The starting design is a 63-residue minibinder modelled against an SDR family NAD(P)-dependent oxidoreductase from Actinomycetes, possibly just one domain of the enzyme. All structures and outcomes here come from a structural model and are plausible but untested predictions.

Target sequence: MIETMTPTGAVALVTGANRGIGLQVARQLAERGMTVLLGARDPERGRAAADEVRATGADAHPVALDVTDPATVRRTPSWIEERFGRLDVLVNNAGLGEDLGHRPSTVDVDRVRAIFETNVLGVLTVTNAVLPLLSPAPEPSA

Starting binder: SSSRFELNIIVRDGDNLFPLRIVLDDADAIVDLTIVPDGNTLTVTVVTRDGQIIVTVPRRDDD

The two are predicted to dock like this:
Amino acid sequence: MIETMTPTGAVALVTGANRGIGLQVARQLAERGMTVLLGARDPERGRAAADEVRATGADAHPVALDVTDPATVRRTPSWIEERFGRLDVLVNNAGLGEDLGHRPSTVDVDRVRAIFETNVLGVLTVTNAVLPLLSPAPEPSA
Amino acid sequence: SSSRFELNIIVRDGDNLFPLRIVLDDADAIVDLTIVPDGNTLTVTVVTRDGQIIVTVPRRDDD
Repeated sequence: MIETMTPTGAVALVTGANRGIGLQVARQLAERGMTVLLGARDPERGRAAADEVRATGADAHPVALDVTDPATVRRTPSWIEERFGRLDVLVNNAGLGEDLGHRPSTVDVDRVRAIFETNVLGVLTVTNAVLPLLSPAPEPSA
Repeated sequence: SSSRFELNIIVRDGDNLFPLRIVLDDADAIVDLTIVPDGNTLTVTVVTRDGQIIVTVPRRDDD
């Protein structure tokens, strides 16, 4: 038996977690004893995904989070702090995944730009928003 | 024929932050994901239908 280092009470946020790779990540972390927050831009799909994970007995919660909508991102840290008081793992998964399959002769710069803006900007936006929960505040100097 | 997916993960272990990046060659079904800190490093293992991906990253200074 190999126990993961996922301690009781650890909290993980997974973006784009309502299906695909994000949902599978969320499921695996939750099955290892973490509380998992499933970020999804569509609240109904997020709830359904969280219900699927909870059906295994795991501690899973949906959160309405669109990495391209700053208002949802800004609300998320307070929501996490108020309900769970901590964040230990951030998994950035929301983004456009299909453009990397383009053949070289059909590469569309605008599509590549959209992928970078969604994946890079989304990662930065969410990371910056929740970073205070991931990092303890420095003690103030006297 | 495969789409690449990138997971950008930040793990907190005590006072340490471990940023890491995992690249998957498609929406492979993830069968297992483990996160194991080991002193000044952190190892994340992703098991898929086709095998496993192991990423070990050192502790990152964050001051």

The binder's first strand pairs with a target strand, with backbone hydrogen bonds from binder Asn8, Ile10 and Arg12 to target Asn92, Leu90 and Asp88. Its third strand and the preceding loop lie against the target helix running from Ile21 to Arg32. Each step mutates the parent sequence, meaning the best design so far, and is compared with it.

## Step 1: N8H+D32W

Binder Asn8, in the first strand, pairs with target Asn92, while binder Asp32, in the third, forms a salt bridge with target Arg32. The two mutations are predicted to impair binding severely. The model cannot place the variant reliably. Tryptophan cannot form the salt bridge, but either change could be responsible.

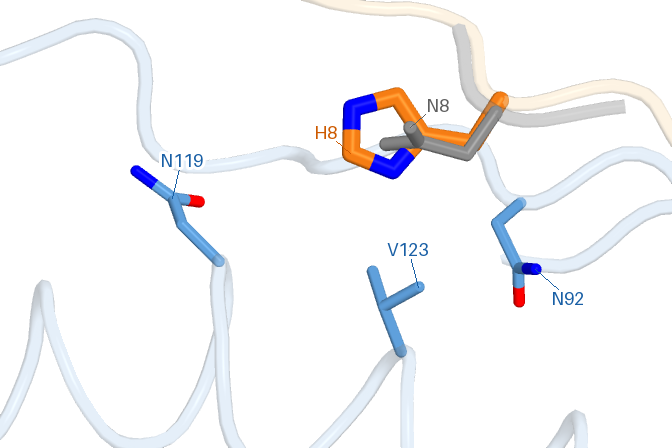
N8H near target Asn92, Asn119 and Val123, with the old side chain gray, the new one orange and target residues blue. Here and below, any dashes link polar atoms that lie close in one sampled model; the text follows the consensus of the predictions, so the two can differ.

## Step 2: I30V+T34G

The binder's loop residue Ile30 rests on target Gln24, and its third-strand Thr34 on target Arg32. This variant is inferior by the score. Its position on the target becomes uncertain, perhaps because both side chains shrink and glycine loosens the strand.

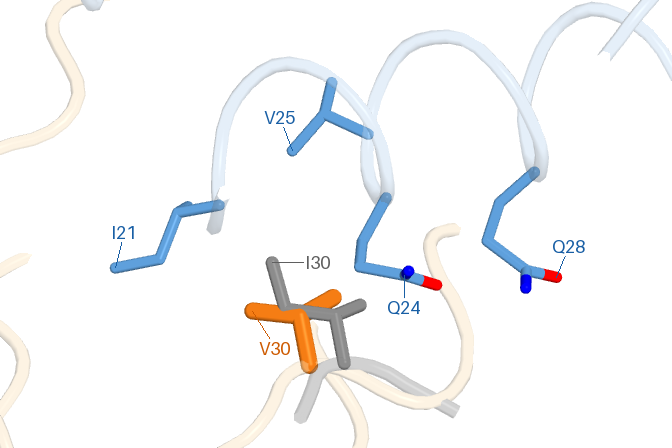
I30V beside target Ile21, Gln24, Val25 and Gln28.

## Step 3: E6I+I30V

Binder Glu6, in the first strand, only grazes target Asn92, and Ile30 lies against target Gln24. The modelled interaction gets weaker, with no dependable arrangement of the complex. Both variants containing Val30 have lost ground, which casts suspicion on it without isolating it.

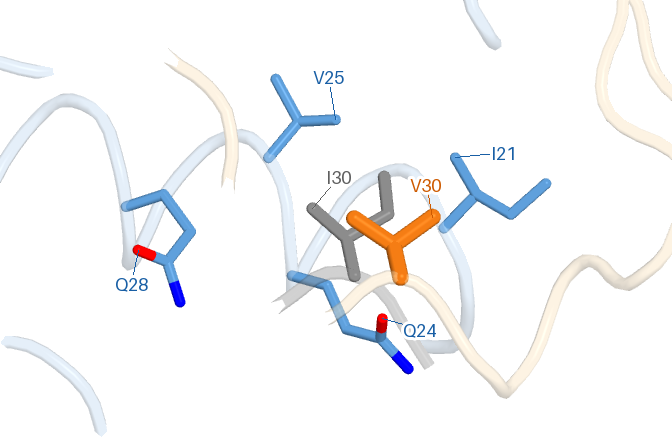
I30V with target Ile21, Gln24, Val25 and Gln28.

## Step 4: I10T+T34A

Besides pairing with target Leu90, binder Ile10 nestles against Leu90, Thr127 and Leu134; binder Thr34 touches target Arg32. The variant is predicted to bind more weakly. Thr10 keeps the backbone bond but loses the packing, Ala34 still reaches Arg32, and binder Pro37 parts from target Met5. The reduced nonpolar contact may contribute.

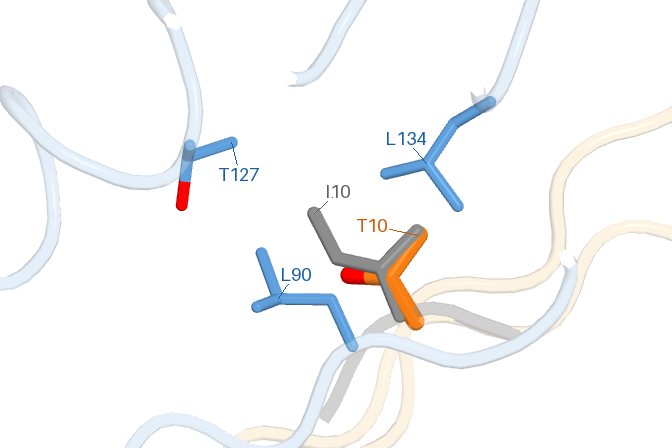
I10T facing target Leu90, Thr127 and Leu134.

## Step 5: I9A

Binder Ile9 sits in the middle of the paired strand, against target Val91. Alanine here is predicted to diminish binding sharply, and the model no longer settles on a binding mode. A lone methyl group probably leaves a hollow where the two strands' hydrophobic side chains met.

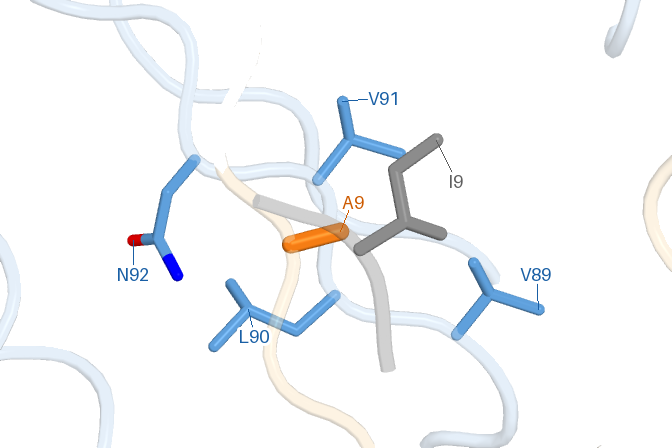
I9A alongside target Val89, Leu90, Val91 and Asn92.

## Step 6: I10K+P37L

Binder Ile10 contacts target Leu90, Thr127 and Leu134, and Pro37, in the third strand, contacts target Met5. By the score, the variant is far inferior. No trustworthy complex emerges. A charge on this largely nonpolar patch could be costly, though replacing the proline may also matter.

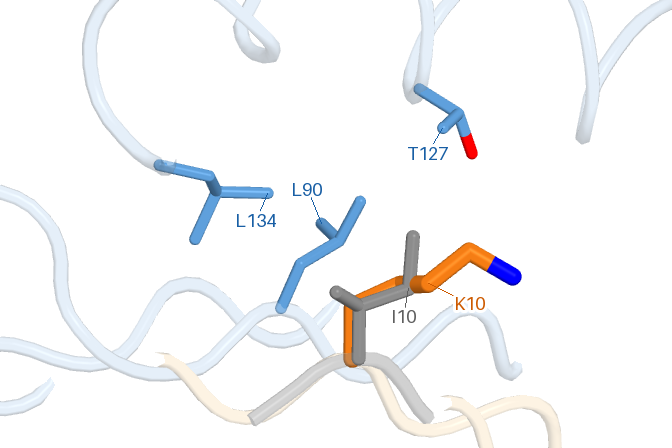
I10K near target Leu90, Thr127 and Leu134.

## Step 7: E6P

Binder Glu6 makes only glancing contact with target Asn92. Proline is predicted to impair binding, and the binder's placement becomes unclear. With so little contact to lose, the likelier cause is the backbone: proline lacks an amide hydrogen and fits poorly in a paired strand.

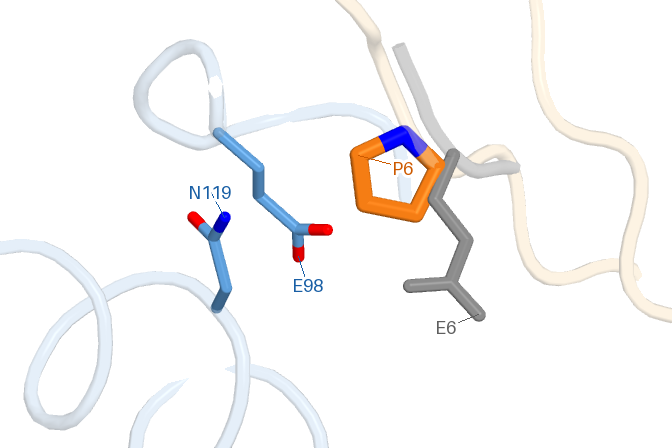
E6P with target Glu98 and Asn119.

## Step 8: I10V+D32Y

These mutations replace binder Ile10, which lies on target Leu90, Thr127 and Leu134, and Asp32, the partner of target Arg32. The modelled interaction gets much weaker, leaving no well-defined complex. Valine is a modest trim whereas tyrosine removes a charge, so I suspect position 32, although the pair cannot be separated.

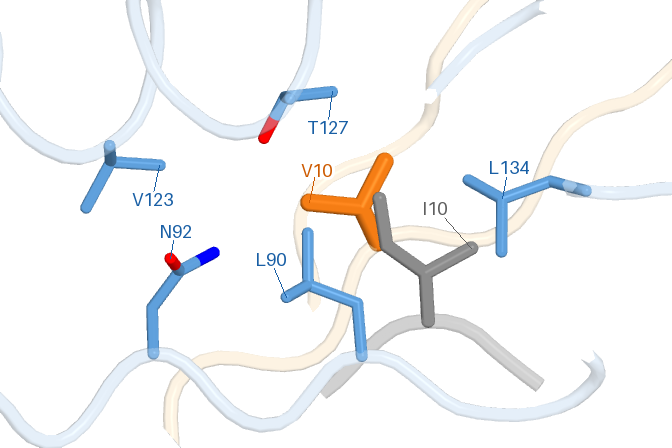
I10V among target Leu90, Asn92, Val123, Thr127 and Leu134.

## Step 9: R12N+D32M

Binder Arg12 pairs with target Asp88, lies against Asp88 and Leu134, and hydrogen-bonds to the Leu134 backbone. Binder Asp32 bridges to target Arg32. The variant is predicted to bind far more weakly and cannot be positioned with confidence. Asparagine lacks arginine's reach and methionine lacks aspartate's charge, so two anchors may go at once.

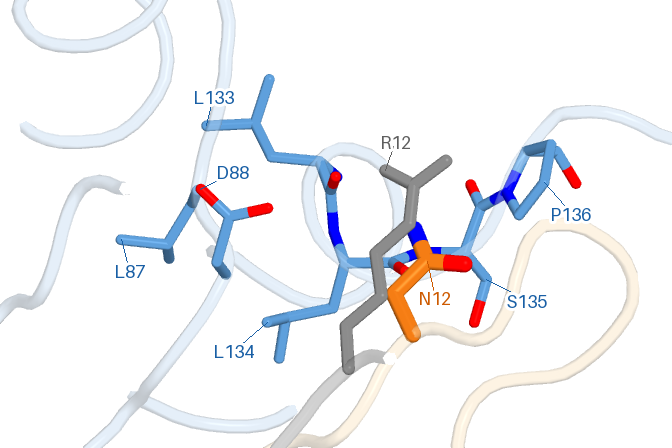
R12N laid onto the parent's pose, near target Asp88, Leu133, Leu134 and Pro136.

## Step 10: D32E+P37I

Binder Asp32 meets target Arg32, and binder Pro37 meets target Met5. Together the mutations are predicted to diminish binding. The docking becomes uncertain even though the negative charge remains. Either glutamate's extra length or the loss of proline could be the reason.

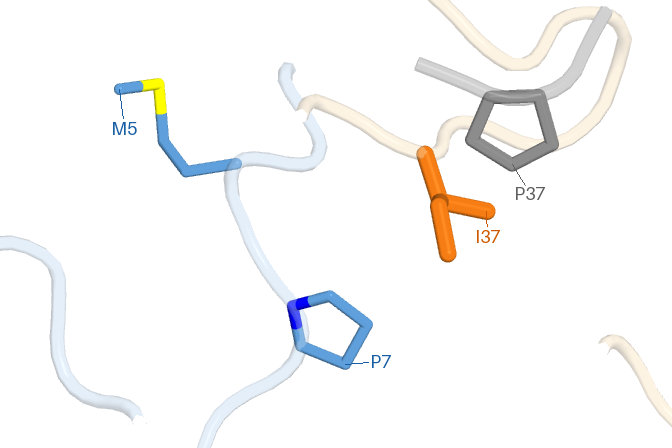
P37I next to target Met5 and Pro7.

## Step 11: D26E+L33I

Binder Asp26, in the loop, just brushes target Ile21, while third-strand Leu33 sits against Val25, Gln28 and Leu29 of the target helix. The pair is predicted to improve binding greatly and becomes the parent sequence.

The contacts do not explain the gain. Glu26 and Ile33 touch the same residues as their predecessors, and the binder actually loses Val31's backbone bond to target Gln28 and Thr34's contact with target Arg32. Beta-branched isoleucine may stabilize the strand, but neither mutation is tested alone.

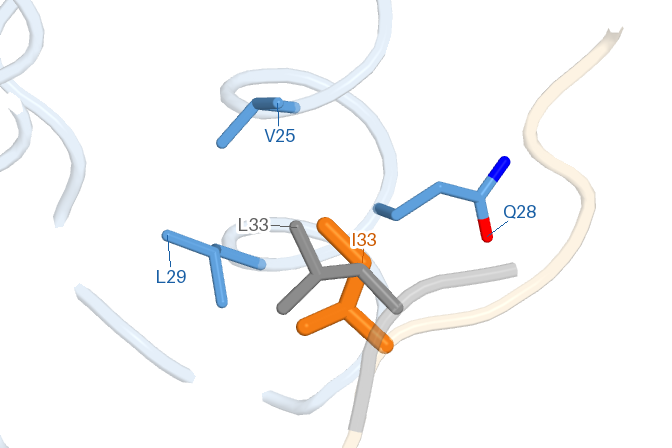
L33I against target Val25, Gln28 and Leu29.

## Step 12: F5Q

In the current parent, binder Phe5, early in the first strand, only skims target Gly95 and Leu96. With glutamine, the modelled interaction gets stronger, and the mutation is carried forward. Gln5 lies against target Ile21 and hydrogen-bonds to Asn93. A flexible side chain with a polar tip seems to suit this mixed surface better than an underused aromatic ring.

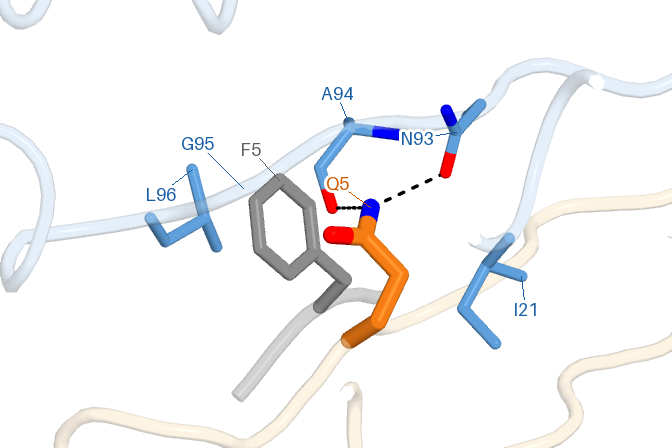
F5Q near target Ile21, Asn93, Ala94, Gly95 and Leu96.

## Step 13: I9Y

Binder Ile9 still rests on target Val91. Tyrosine is predicted to impair binding heavily, and no reliable placement survives. Taken with the alanine result, this suggests a snug site that a small side chain underfills and a large ring crowds.

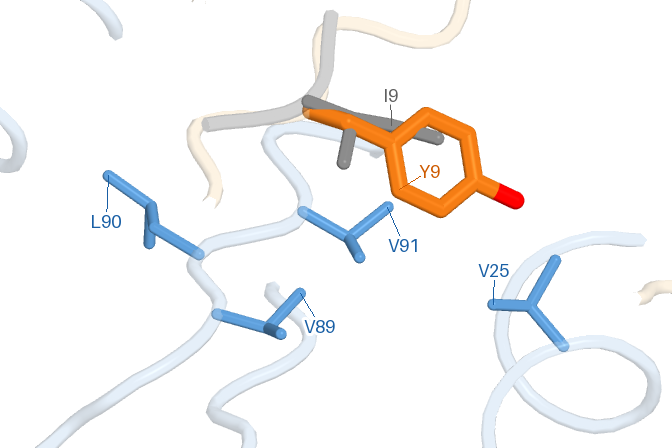
I9Y beside target Val25, Val89, Leu90 and Val91.

## Step 14: R12E

Binder Arg12 now forms both a backbone bond and a salt bridge with target Asp88 and packs against Asp88, Leu134 and Pro136, with the positive Arg86 close by. The glutamate variant is far inferior by the score, and its binding mode is unresolved. Reversing the charge probably turns attraction to Asp88 into repulsion, which the nearby Arg86 does not offset.

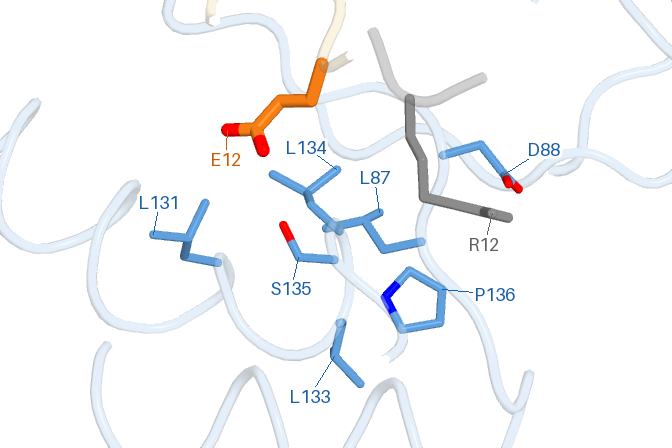
R12E laid onto the parent's pose, near target Asp88, Leu131, Leu134 and Pro136.

## Step 15: R12Y+D32R

Binder Arg12 and Asp32 form salt bridges with target Asp88 and Arg32, respectively. A much weaker interaction is predicted for this variant, which the model cannot dock convincingly. Neither bridge can form, and the new arginine would face the target's own, so electrostatics is a plausible cause.

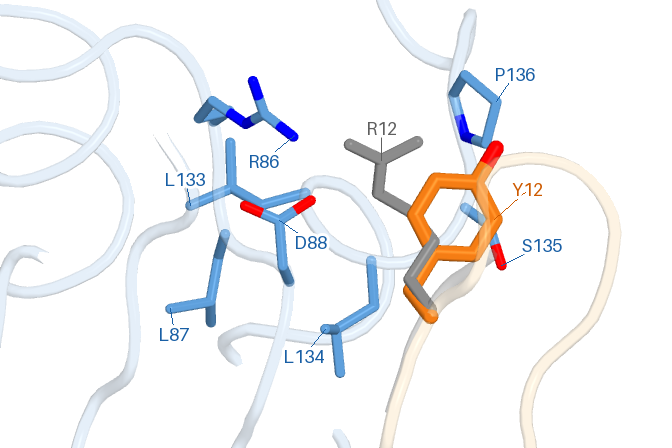
R12Y with target Arg86, Asp88, Leu134 and Pro136.

## Step 16: E6Q+A29I

Binder Glu6 has marginal contact with target Asn92 and Asn93, as does the binder's loop residue Ala29 with target Gln24. These mutations are predicted to boost binding, and both join the parent sequence.

Gln6 pairs with the backbone of target Ala94 and leans on Leu96, while Ile29 remains peripheral. Binder Arg4 gains a backbone bond to target Leu96, and binder Leu7 now packs against target Val25 and Val91. The longer strand pairing probably helps, though either mutation might bring it about.

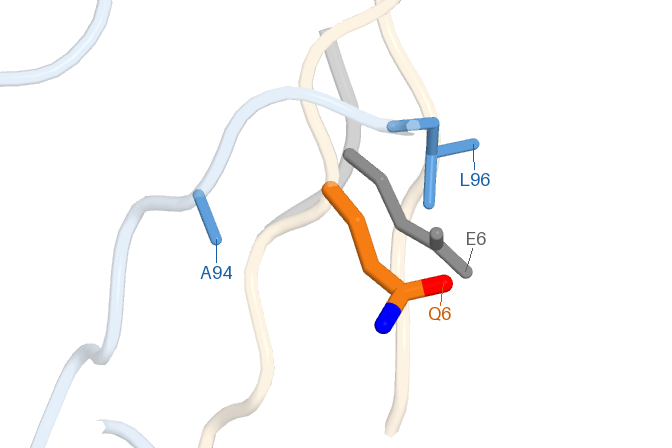
E6Q beside target Ala94 and Leu96.

## Step 17: R4H+I10H

Binder Arg4 pairs with and rests on target Leu96, while Ile10 pairs with target Leu90 and touches Leu134. Predicted binding is essentially unchanged, and the parent sequence stays. His4 reproduces arginine's contacts, and His10 keeps the backbone bond but loses Leu134. In this background, Ile10's packing appears dispensable, which cautions against blaming position 10 alone for the earlier losses.

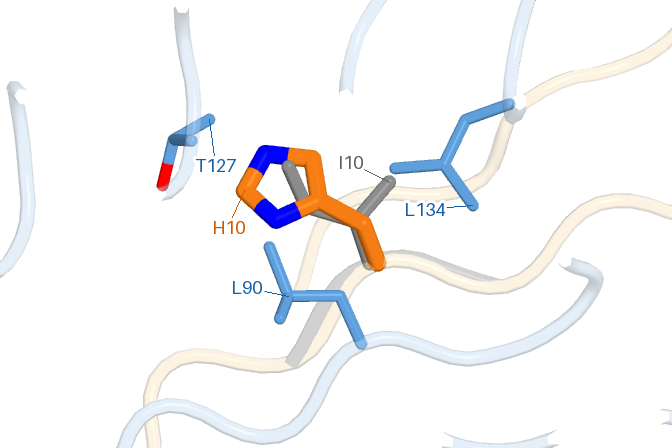
I10H facing target Leu90, Thr127 and Leu134.

## Step 18: S2R+Q6E

Binder Ser2, in the N-terminal loop, has no lasting target contact; Gln6 pairs with target Ala94 and touches Leu96. The variant is about level by the score and is not adopted. Arg2 likewise finds no steady partner, and Glu6 retains the Ala94 bond without the Leu96 packing. The extended pairing therefore seems not to require glutamine, so Ile29 may have contributed to step 16.

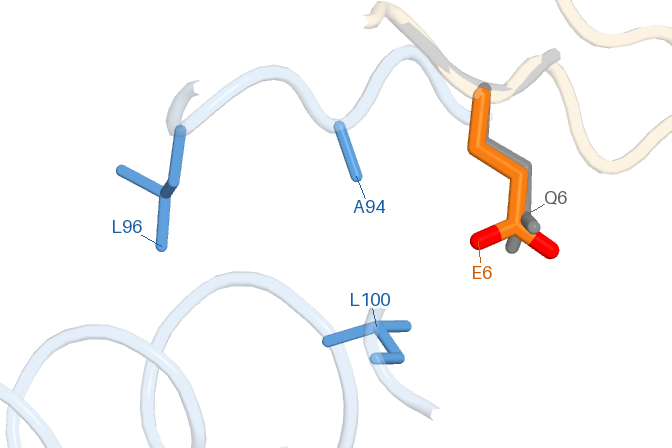
Q6E near target Ala94, Leu96 and Leu100.

## Step 19: I30A+I35Y

Binder Ile30 now packs against target Ile21 and Gln24, and its backbone hydrogen-bonds to Gln24. Third-strand Ile35 lightly touches target Leu29 and Val89. The variant is predicted to bind much more weakly, with no clear placement. Shortening residue 30 again accompanies a loss, although the bulky tyrosine could also crowd the interface.

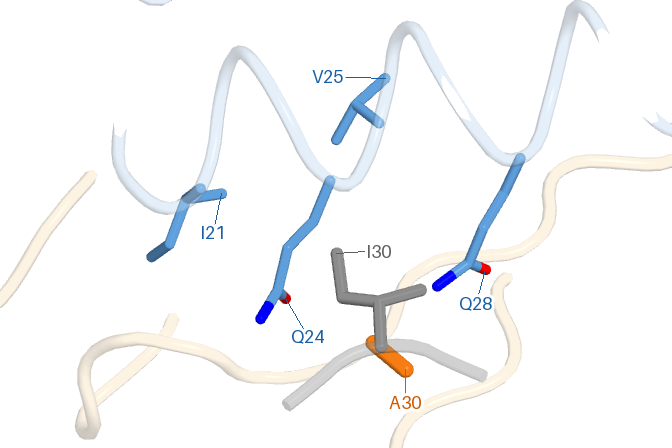
I30A beside target Ile21, Gln24, Val25 and Gln28.

## The final design

The best design is the one from step 16, carrying F5Q+E6Q+D26E+A29I+L33I, and it is predicted to bind far more tightly than the start.

Final binder: SSSRQQLNIIVRDGDNLFPLRIVLDEADIIVDITIVPDGNTLTVTVVTRDGQIIVTVPRRDDD

Its interface is modelled with confidence. Binder Glu26 now forms a salt bridge with target Arg19, and the backbone of binder Asp28 hydrogen-bonds to target Gln24. Binder Gln5 keeps its contact with target Ile21, though not its bond to Asn93.

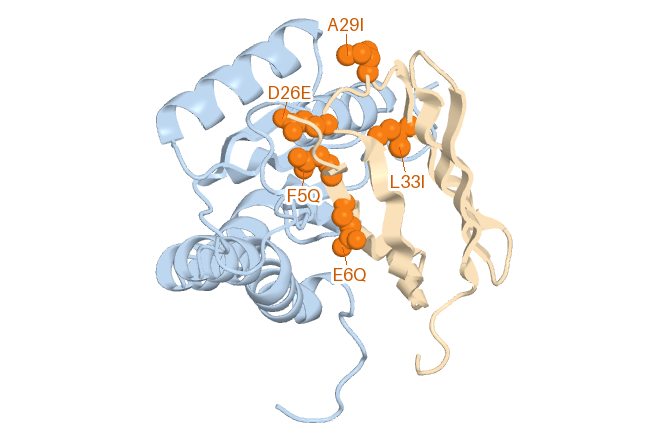
The final complex, with the target pale blue, the binder pale orange and the side chains that differ from the start as orange spheres.

## What this target wants

The predictions favor a long paired strand, with binder positions 4, 6, 8, 10 and 12 bonding to the backbone of target Leu96, Ala94, Asn92, Leu90 and Asp88. Side chains at 4, 6 and 10 allow some variation, but proline at 6 is disfavored. Position 9 is best served by isoleucine against target Val91, flanked by the binder's hydrophobic Leu7 and Val11; both alanine and tyrosine there are heavily penalized. At position 5, glutamine is preferred to phenylalanine.

Against the target helix, the predictions favor aliphatic side chains, with binder Ile30 on Ile21 and Gln24, and binder Ile33 on Val25, Gln28 and Leu29. They also favor complementary charges around the edge: binder Arg12 for target Asp88, Asp32 for target Arg32, and Glu26 for target Arg19. Charge reversal at 12 is the clearest thing to avoid among these. Every variant that replaced Asp32 or Pro37, or shortened Ile30, also fared worse, but each carried a second mutation, so those warnings are less certain.